A tryptophan just ahead of the active-site cysteine pair was the landmark of this site on thioredoxin from Porphyromonas. The binder was an antibody Fv, numbered sequentially along each chain. All structures and binding effects described here were inferred by computation, not observed.

Target sequence: MAFEFTDANFDEHLKSGKAMVVDLWAQWCGPCRMVSPMIDEFAKQYDAEQVLIGKMDVDANTEIPTRYGVISIPTILFIKDGEVVERKVGAQPKDKLKEAIDALISK

Starting design: VH: QVQLQETGGGLVQPGASMKLSCKASGFTSIYNAIYWVRQRPGQGLEWVAWISMASGFTDYNDKVKGRATITRDTSSNTAYLQMSSLTSEDTAVYYCARMANYIDYWGQGTTVTVSS VL: DIVLTQTPLTLPVSPGQRATISCRASQSLGDPDLALLQWYQQKPGQPPKLLVYWASNLYSGVPARFSGSGSGTDFTLTIHPVEPEDFATYFCQQDFSLNVTFGGGTKLEIK

Backbone model:
């Protein structure tokens, strides 16, 4: 199951330097519905100690989306060592998301 | 029952501004977006702008960027579209619509006529 | 922008017959389980009314003679049998992007 990122908990994980995959979504967002199940599936497949895979509801959390200049959804942030190393905007094919996650954790 | 009602249309001169309102009723959730969609006489439907009621995120059609502003007031469940520098190309019926996983409800529309 | 091309532009049919309206998207809008395409009916002087969401799901209160199908780039709205109240203009609409676009419309006319 995917981790729930919030404005309150995001920086704790960011500062750890851990690889993070952050799906920014909203309930009304049609294309977010295509991405969300893929994120849940990946969260079950990958070790949370290796990469923290989760979602952030932008209708409930405004600080982090503003900080990273997120003005469209879905947006997926790929973060390593506290830095965004890639972002994907819009719905994505599952194989492209997997490639990005694998690249994030392989270094 | 879910209802959307647009107000603010009318006859305006070229170069003027307008402000349209979309009052929503029959639901209290803020987990939706309000879309403005216009229809020129005898033509199809064209998206103008949207706003998330909860977060205030917005985007605009390139045709209106720089002269359109969409805002909302969550306490009154109302969205607003303000446009400036109007031309005859902006003459249309303006609809607001609710996006909740898909656009499910439309208002009756308000007509804006830009003529000299 | 995702371009939606509807055919035909005008569809003459007689009441009781089948009407088939096509919508082609400039890119894939998803598979049959979740294709982000809607169909709307619009009569003169009225706002659009939702008929079908996500390609094939009939909206509540819409008569069963309406059905949608398709995935990827090719979508179809079928009306069978056509009733007198069905003569109207029909639009497809995508929200695969939040910057939604609409097809140009198909006017269903009495033959």
């Amino acid at each position: 199951m995917a981790f729930e990122f919030t404005d309150a908990n995001f920086d704790e994980h960011l500062k750890s330097g851990k690889a993070m995959v952050v799906d920014l979504w909203a309930q009304w967002c049609g294309p977010c519905r295509m991405v969300s199940p893929m994120i849940d599936e990946f969260a079950k497949q990958y070790d949370a100690e290796q990469v923290l895979i989760g979602k952030m509801d932008v209708d409930a959390n405004t600080e982090i989306p503003t900080r990273y200049g997120v003005i469209s959804i879905p947006t997926i942030l790929f973060i390593k060592d506290g830095e965004v190393v890639e972002r994907k905007v819009g719905a994505q094919p599952k194989d492209k998301l997997k490639e990005a996650i694998d690249a994030l954790i392989s270094k | 029952q879910v209802q959307l009602q647009e107000t603010g249309g009318g006859l305006v001169q070229p170069g003027a501004s307008m402000k349209l309102s979309c009052k929503a009723s029959g639901f209290t959730s803020i987990y939706n977006a309000i879309y403005w969609v216009r229809q020129r006489p005898g033509q199809g439907l064209e998206w103008v702008a949207w706003i998330s009621m909860a977060s205030g995120f917005t985007d605009y059609n390139d045709k209106v960027k720089g002269r359109a502003t969409i805002t909302r007031d969550t306490s009154s469940n109302t969205a607003y579209l303000q446009m400036s520098s109007l031309t005859s190309e902006d003459t249309a019926v303006y609809y607001c619509a609710r996006m909740a996983n898909y656009i499910d409800y439309w208002g009756q529309g308000t007509t804006v006529t830009v003529s000299s | 922008d995702i371009v939606l091309t509807q055919t035909p532009l005008t569809l003459p049919v007689s009441p009781g017959q089948r009407a088939t309206i096509s919508c082609r998207a400039s890119q894939s809008l998803g598979d049959p389980d979740l294709a982000l395409l809607q169909w709307y009916q619009q009569k003169p002087g009225q706002p659009p009314k939702l008929l079908v969401y996500w390609a094939s799901n009939l909206y509540s209160g819409v008569p069963a003679r309406f059905s949608g199908s398709g995935s990827g780039t090719d979508f179809t709205l079928t009306i069978h049998p056509v009733e007198p109240e069905d003569f109207a203009t029909y639009f497809c609409q995508q929200d695969f992007s939040l910057n939604v676009t609409f097809g140009g419309g198909t006017k269903l006319e009495i033959k």

In the starting model, heavy-chain loops surrounded target W28 and reached D59, while light-chain loops covered the neighbouring target stretch from C29 to M34. Each step was compared with the parent, meaning the best design up to that point.

## Step 1: CDR-H1 and CDR-H2

Heavy-chain N32S/S52F ranked far lower than the parent. N32 had only grazed target W28, but S52 had rested against that ring and hydrogen-bonded to target D59. The variant could not be placed reliably. Phenylalanine lacks serine's hydroxyl and probably crowded the tryptophan, although the two substitutions were not tested separately. Both were discarded.

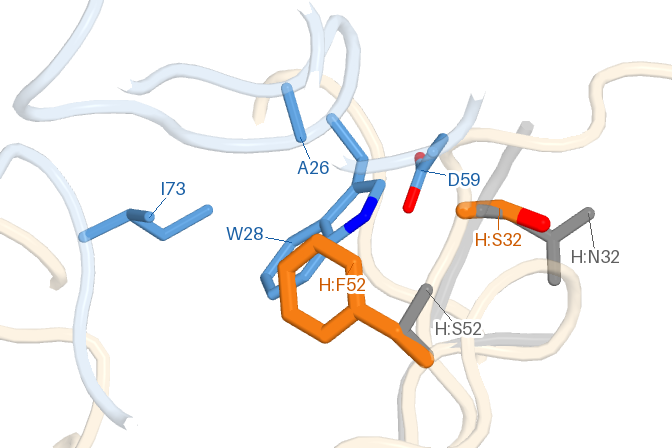
Heavy-chain N32S/S52F laid onto the parent's pose, with old side chains in gray, new ones in orange and target W28, D59 and I73 in blue. Each close-up shows one of several predicted models, with close polar atoms joined by dashes; a bond that most other predictions lack is treated as absent in the text.

## Step 2: Arginine in CDR-L1

Light-chain L29R left the ranking about level and was not kept. The leucine had brushed target M34, whereas the arginine brushed target V89 and A91, and light-chain L34 lost its packing against target R33. The added charge apparently found no useful partner at this edge of the site.

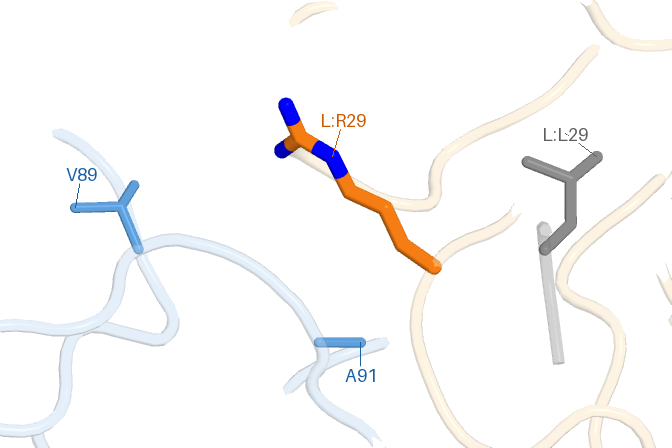
Light-chain L29R near target V89 and A91, with the parent laid onto the new pose.

## Step 3: Valine in CDR-L1

With light-chain L36V, predicted binding was essentially unchanged, and the parent stayed. Leucine had lain against target G30, P31 and M34, but the shorter valine only skimmed G30 and M34. Packing between light-chain L34 and target R33 also disappeared. The contacts did not explain why these losses were tolerated.

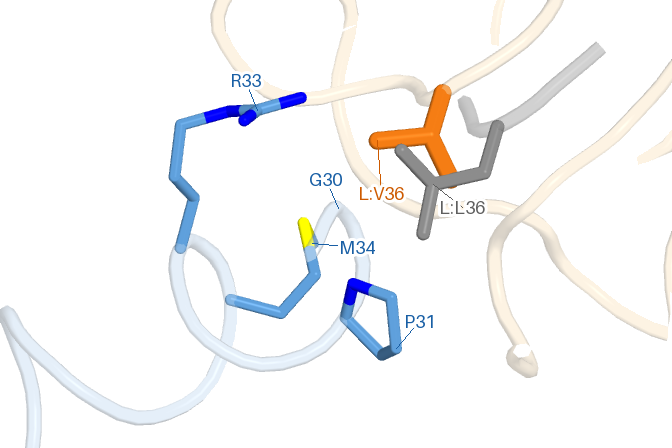
Light-chain L36V beside target G30, P31, R33 and M34.

## Step 4: Threonine in CDR-H1

Heavy-chain Y35T ranked alongside the parent and was set aside. Threonine gave up tyrosine's faint contact with target W28. Elsewhere, heavy-chain S52 gained a hydrogen bond to that tryptophan, heavy-chain F57 settled against it, and heavy-chain S55 packed against target D59. Light-chain F96 and L98 lost target A91 and I73, respectively, so gains and losses may have cancelled.

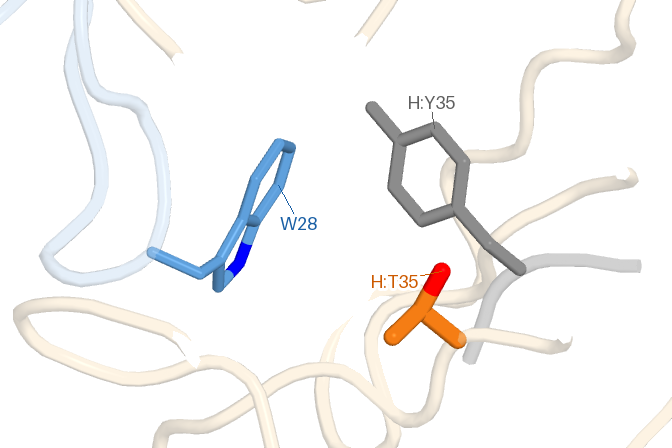
Heavy-chain Y35T near target W28.

## Step 5: CDR-H2 and CDR-L3

Heavy-chain F57V with light-chain L98I brought a large predicted loss, and neither was retained. F57 had covered target V58, while L98 had nestled among target W28, C29, P31 and I73. No dependable binding arrangement emerged. Both replacements were hydrophobic but branched closer to the backbone, suggesting that size or shape mattered at one or both positions.

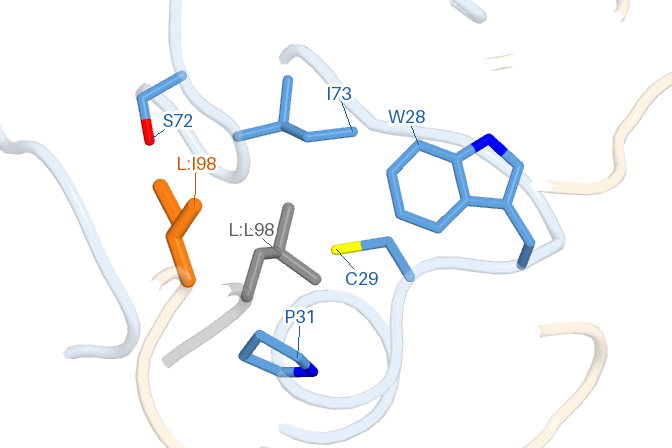
Light-chain L98I laid onto the parent's pose, among target W28, C29, P31 and I73.

## Step 6: Tryptophan in CDR-H1

The modelled interaction held about steady with heavy-chain Y31W, so tyrosine remained. Both rings lay against target Q27 and D59. The larger indole reached no new partner, and extra aromatic surface presumably offered little against these polar residues.

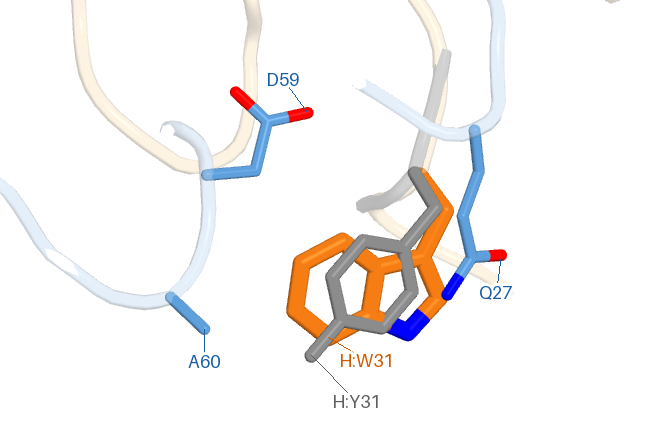
Heavy-chain Y31W beside target Q27, D59 and A60.

## Step 7: Tyrosine in CDR-H1

The heavy-chain A33Y variant was expected to be a much weaker binder and was dropped. Alanine's methyl group had sat directly against target W28; with tyrosine, the model gave no trustworthy placement. A broad, rigid ring probably competed for the space that the tryptophan occupied.

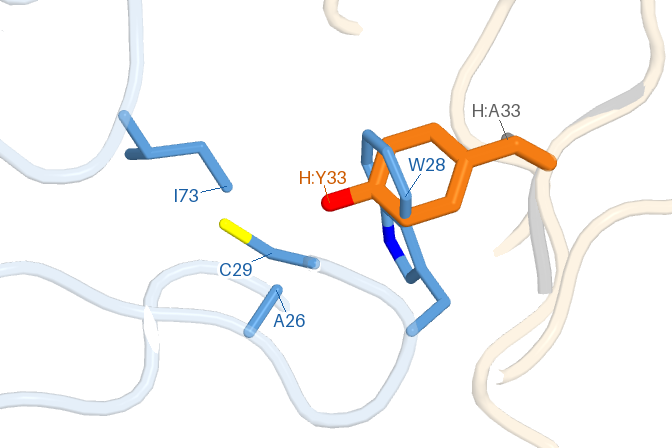
Heavy-chain A33Y laid onto the parent's pose, near target W28, C29 and I73.

## Step 8: Asparagine in CDR-L1

Light-chain D31N ranked higher and became the new parent. Aspartate had made no lasting contact, whereas asparagine packed against target M34. Heavy-chain F57 also picked up target P65. Exchanging a carboxylate for a neutral amide of similar size plausibly made it easier to shed water and lie beside the nonpolar methionine.

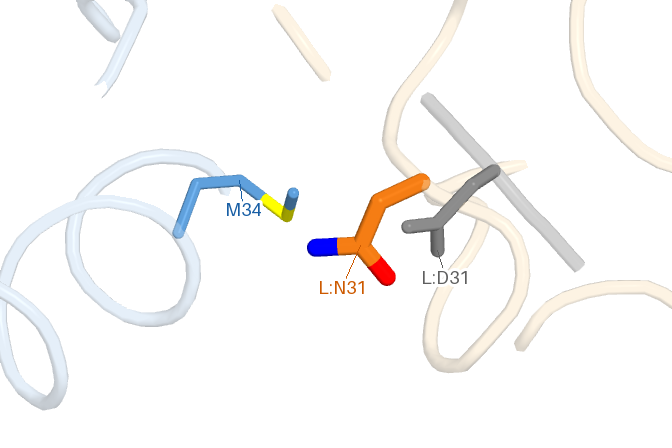
Light-chain D31N beside target M34.

## Step 9: CDR-L1 and CDR-L3

The modelled interaction became much weaker with light-chain L36Y/D95Q, and the pair was rejected. Tyrosine kept leucine's contacts with target G30 and M34 but lost P31, while glutamine, like aspartate, only grazed the site. The binder shifted, separating light-chain L34 and W54 from target R33, and light-chain F96 from target A91. Added bulk may have displaced the light chain, though either substitution could have been responsible.

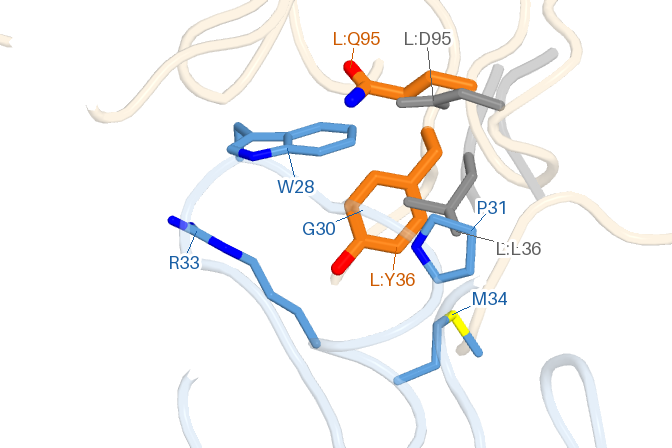
Light-chain L36Y/D95Q with target W28, G30, P31, R33 and M34.

## Step 10: Two positions in CDR-H1

Heavy-chain Y31I/A33K made little difference to the ranking and was not adopted. Isoleucine lost tyrosine's contact with target D59, while lysine, like alanine, packed against target W28. Heavy-chain F57 traded target P65 for W28 and I71, and heavy-chain S55 reached target V58; light-chain L36 and F96 lost target P31 and A91, respectively. Position 33 could thus accept a long side chain in this pairing, perhaps because lysine could bend where tyrosine could not.

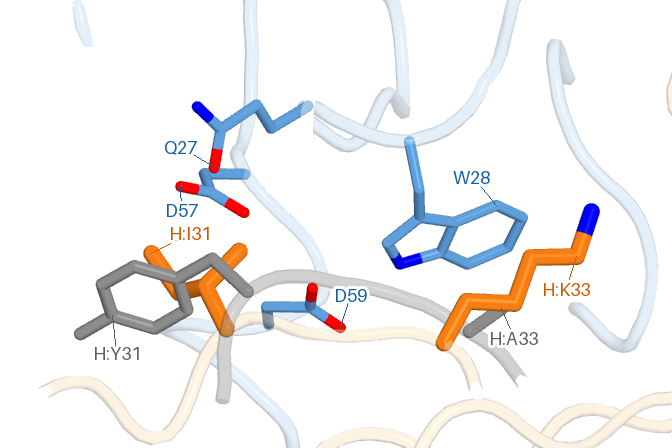
Heavy-chain Y31I/A33K with target Q27, W28, D57 and D59.

## Step 11: CDR-H2 and CDR-H3

Heavy-chain F57L/N101L gave a predicted gain, and both substitutions were carried forward. At position 57, phenylalanine had touched target V58 and P65, whereas leucine met target I71, a suitably aliphatic partner. At position 101, asparagine had packed against target R33 and hydrogen-bonded to it; leucine, having no polar side chain, made a backbone hydrogen bond to that arginine. Light-chain L36 lost target P31. A better hydrophobic fit was plausible, but neither substitution could be credited alone.

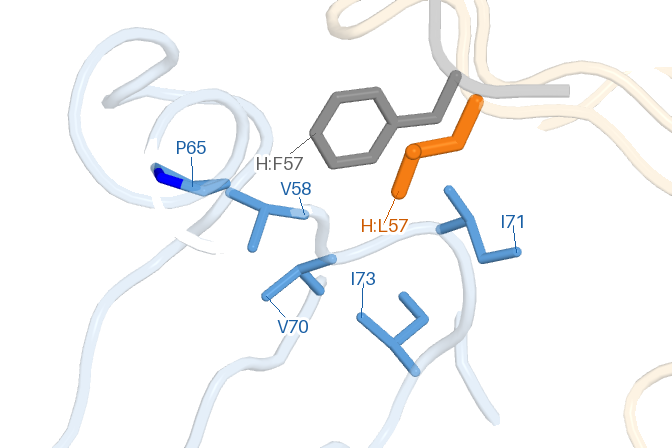
Heavy-chain F57L among target V58, P65, V70, I71 and I73.

## Step 12: Phenylalanine in CDR-L3

Light-chain L98F ranked far below the new parent, so leucine stayed. Of leucine's target partners, W28, C29, P31 and I73, phenylalanine retained only I73. Light-chain F96 also lost target A91. This single substitution showed that position 98 itself was sensitive, probably because a flat ring could not enter the recess that leucine filled.

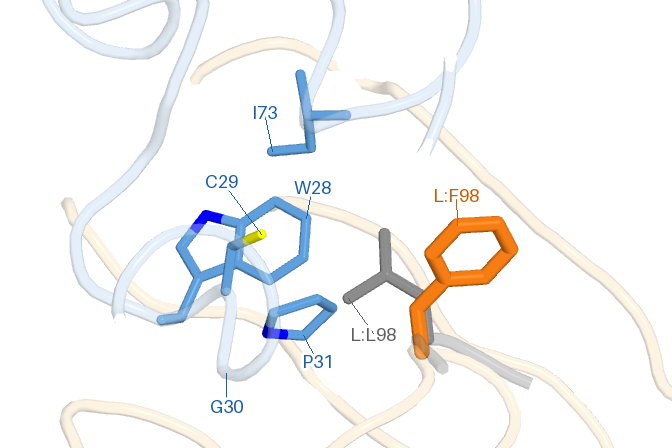
Light-chain L98F with target W28, C29, P31 and I73.

## Step 13: A polar side chain in CDR-H1

Heavy-chain I30T was roughly neutral for predicted binding and was left behind. Neither side chain made sustained contact with the target, which probably explained why the change in polarity mattered so little.

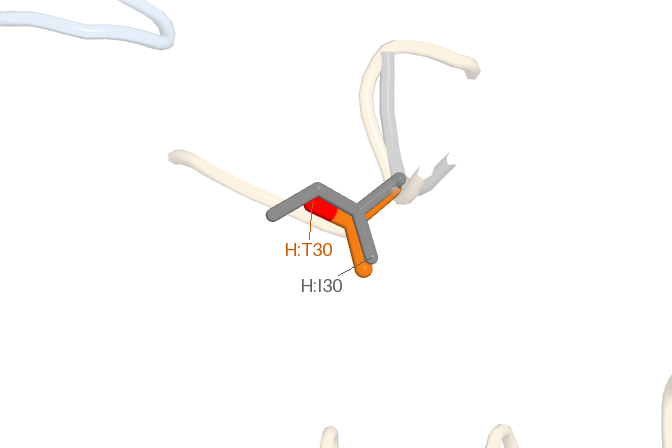
Heavy-chain I30T, with no target residue near enough to be drawn.

## Step 14: CDR-H1 and CDR-L3

The variant combining heavy-chain N32Y with light-chain N99R was expected to be a stronger binder and took over as parent. Tyrosine merely brushed target W28, as asparagine had, and position 99 had no stable contact before or after. The new contacts lay elsewhere: heavy-chain S55 packed against target D59, and heavy-chain L101 packed against target W28 and formed a hydrogen bond with it, backbone to backbone. One or both substitutions may have acted indirectly by adjusting neighbouring loops.

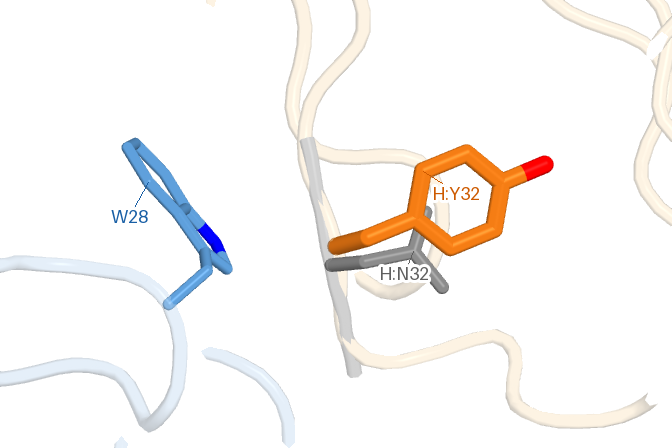
Heavy-chain N32Y near target W28.

## Step 15: Tyrosine in CDR-L3

A predicted loss followed from light-chain D95Y, which was not kept. Both aspartate and tyrosine made only glancing contact with target P31, so the contacts left the result unexplained.

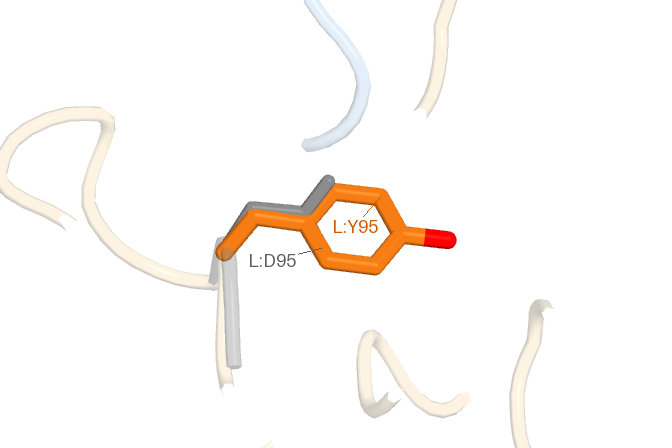
Light-chain D95Y, with no target residue within drawing range.

## Step 16: CDR-H2 and CDR-L3

Heavy-chain S55T with light-chain L98V ranked far lower, and the parent stood. Threonine still packed against target D59 and added T62, but lost serine's hydrogen bond to D59. Valine retained target W28, C29 and P31 but no longer reached I73. A misdirected hydroxyl, an underfilled recess or both could have accounted for the decline.

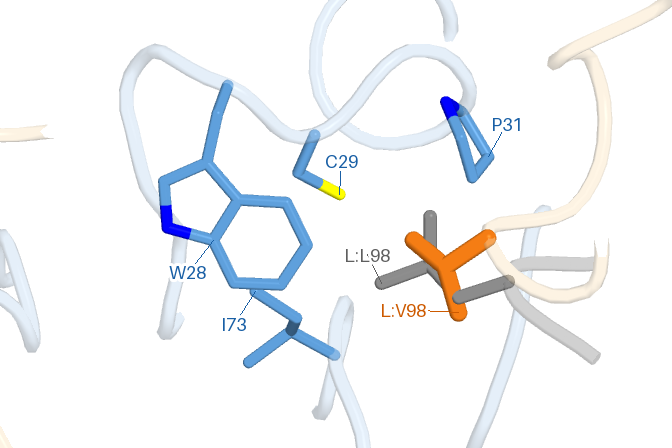
Light-chain L98V with target W28, C29, P31 and I73.

## The resulting design

The best design came from step 14 and carried heavy-chain N32Y/F57L/N101L and light-chain D31N/N99R. It ranked far higher than the start, and its interface was predicted with confidence.

Final sequence: VH: QVQLQETGGGLVQPGASMKLSCKASGFTSIYYAIYWVRQRPGQGLEWVAWISMASGLTDYNDKVKGRATITRDTSSNTAYLQMSSLTSEDTAVYYCARMALYIDYWGQGTTVTVSS VL: DIVLTQTPLTLPVSPGQRATISCRASQSLGNPDLALLQWYQQKPGQPPKLLVYWASNLYSGVPARFSGSGSGTDFTLTIHPVEPEDFATYFCQQDFSLRVTFGGGTKLEIK

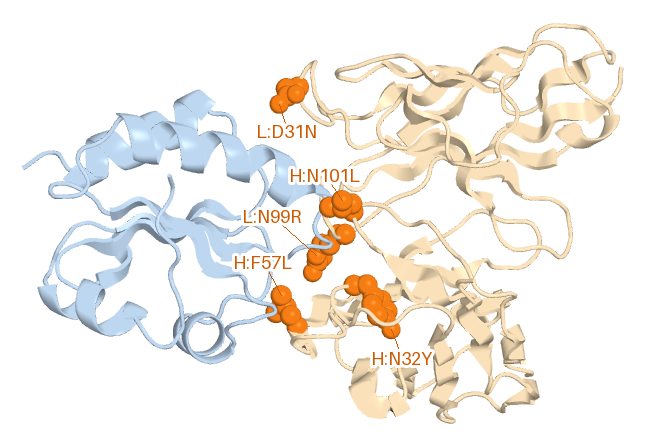
The whole final complex, with the target in pale blue, the binder in pale orange and side chains that differed from the start as orange spheres.

## What the predictions favored

The predictions favored a close enclosure of target W28, built from heavy-chain A33, W50, S52, M99 and L101, with a backbone hydrogen bond from L101. Beside it, the small hydroxyl side chains of heavy-chain S52 and S55 hydrogen-bonded to target D59, against which heavy-chain Y31 and A54 also packed. Aliphatic heavy-chain L57 met target I71.

Light-chain position 98 was best served by leucine, which spanned target W28, C29, P31 and I73. Every variant that replaced it ranked far lower, although only phenylalanine was tested alone. Around target M34, the favored surface was uncharged, with hydrophobic light-chain L34, L36 and F96, and asparagine in preference to aspartate at light-chain position 31.

The substitutions most clearly to avoid were heavy-chain A33Y and light-chain L98F and D95Y, each of which introduced an aromatic ring. Heavy-chain S52F and S55T and light-chain L36Y were also suspect, on evidence from pairs only. Overall, the models preferred side chains that fitted around the target's tryptophan without crowding it and preserved the hydrogen bonds to its nearby aspartate.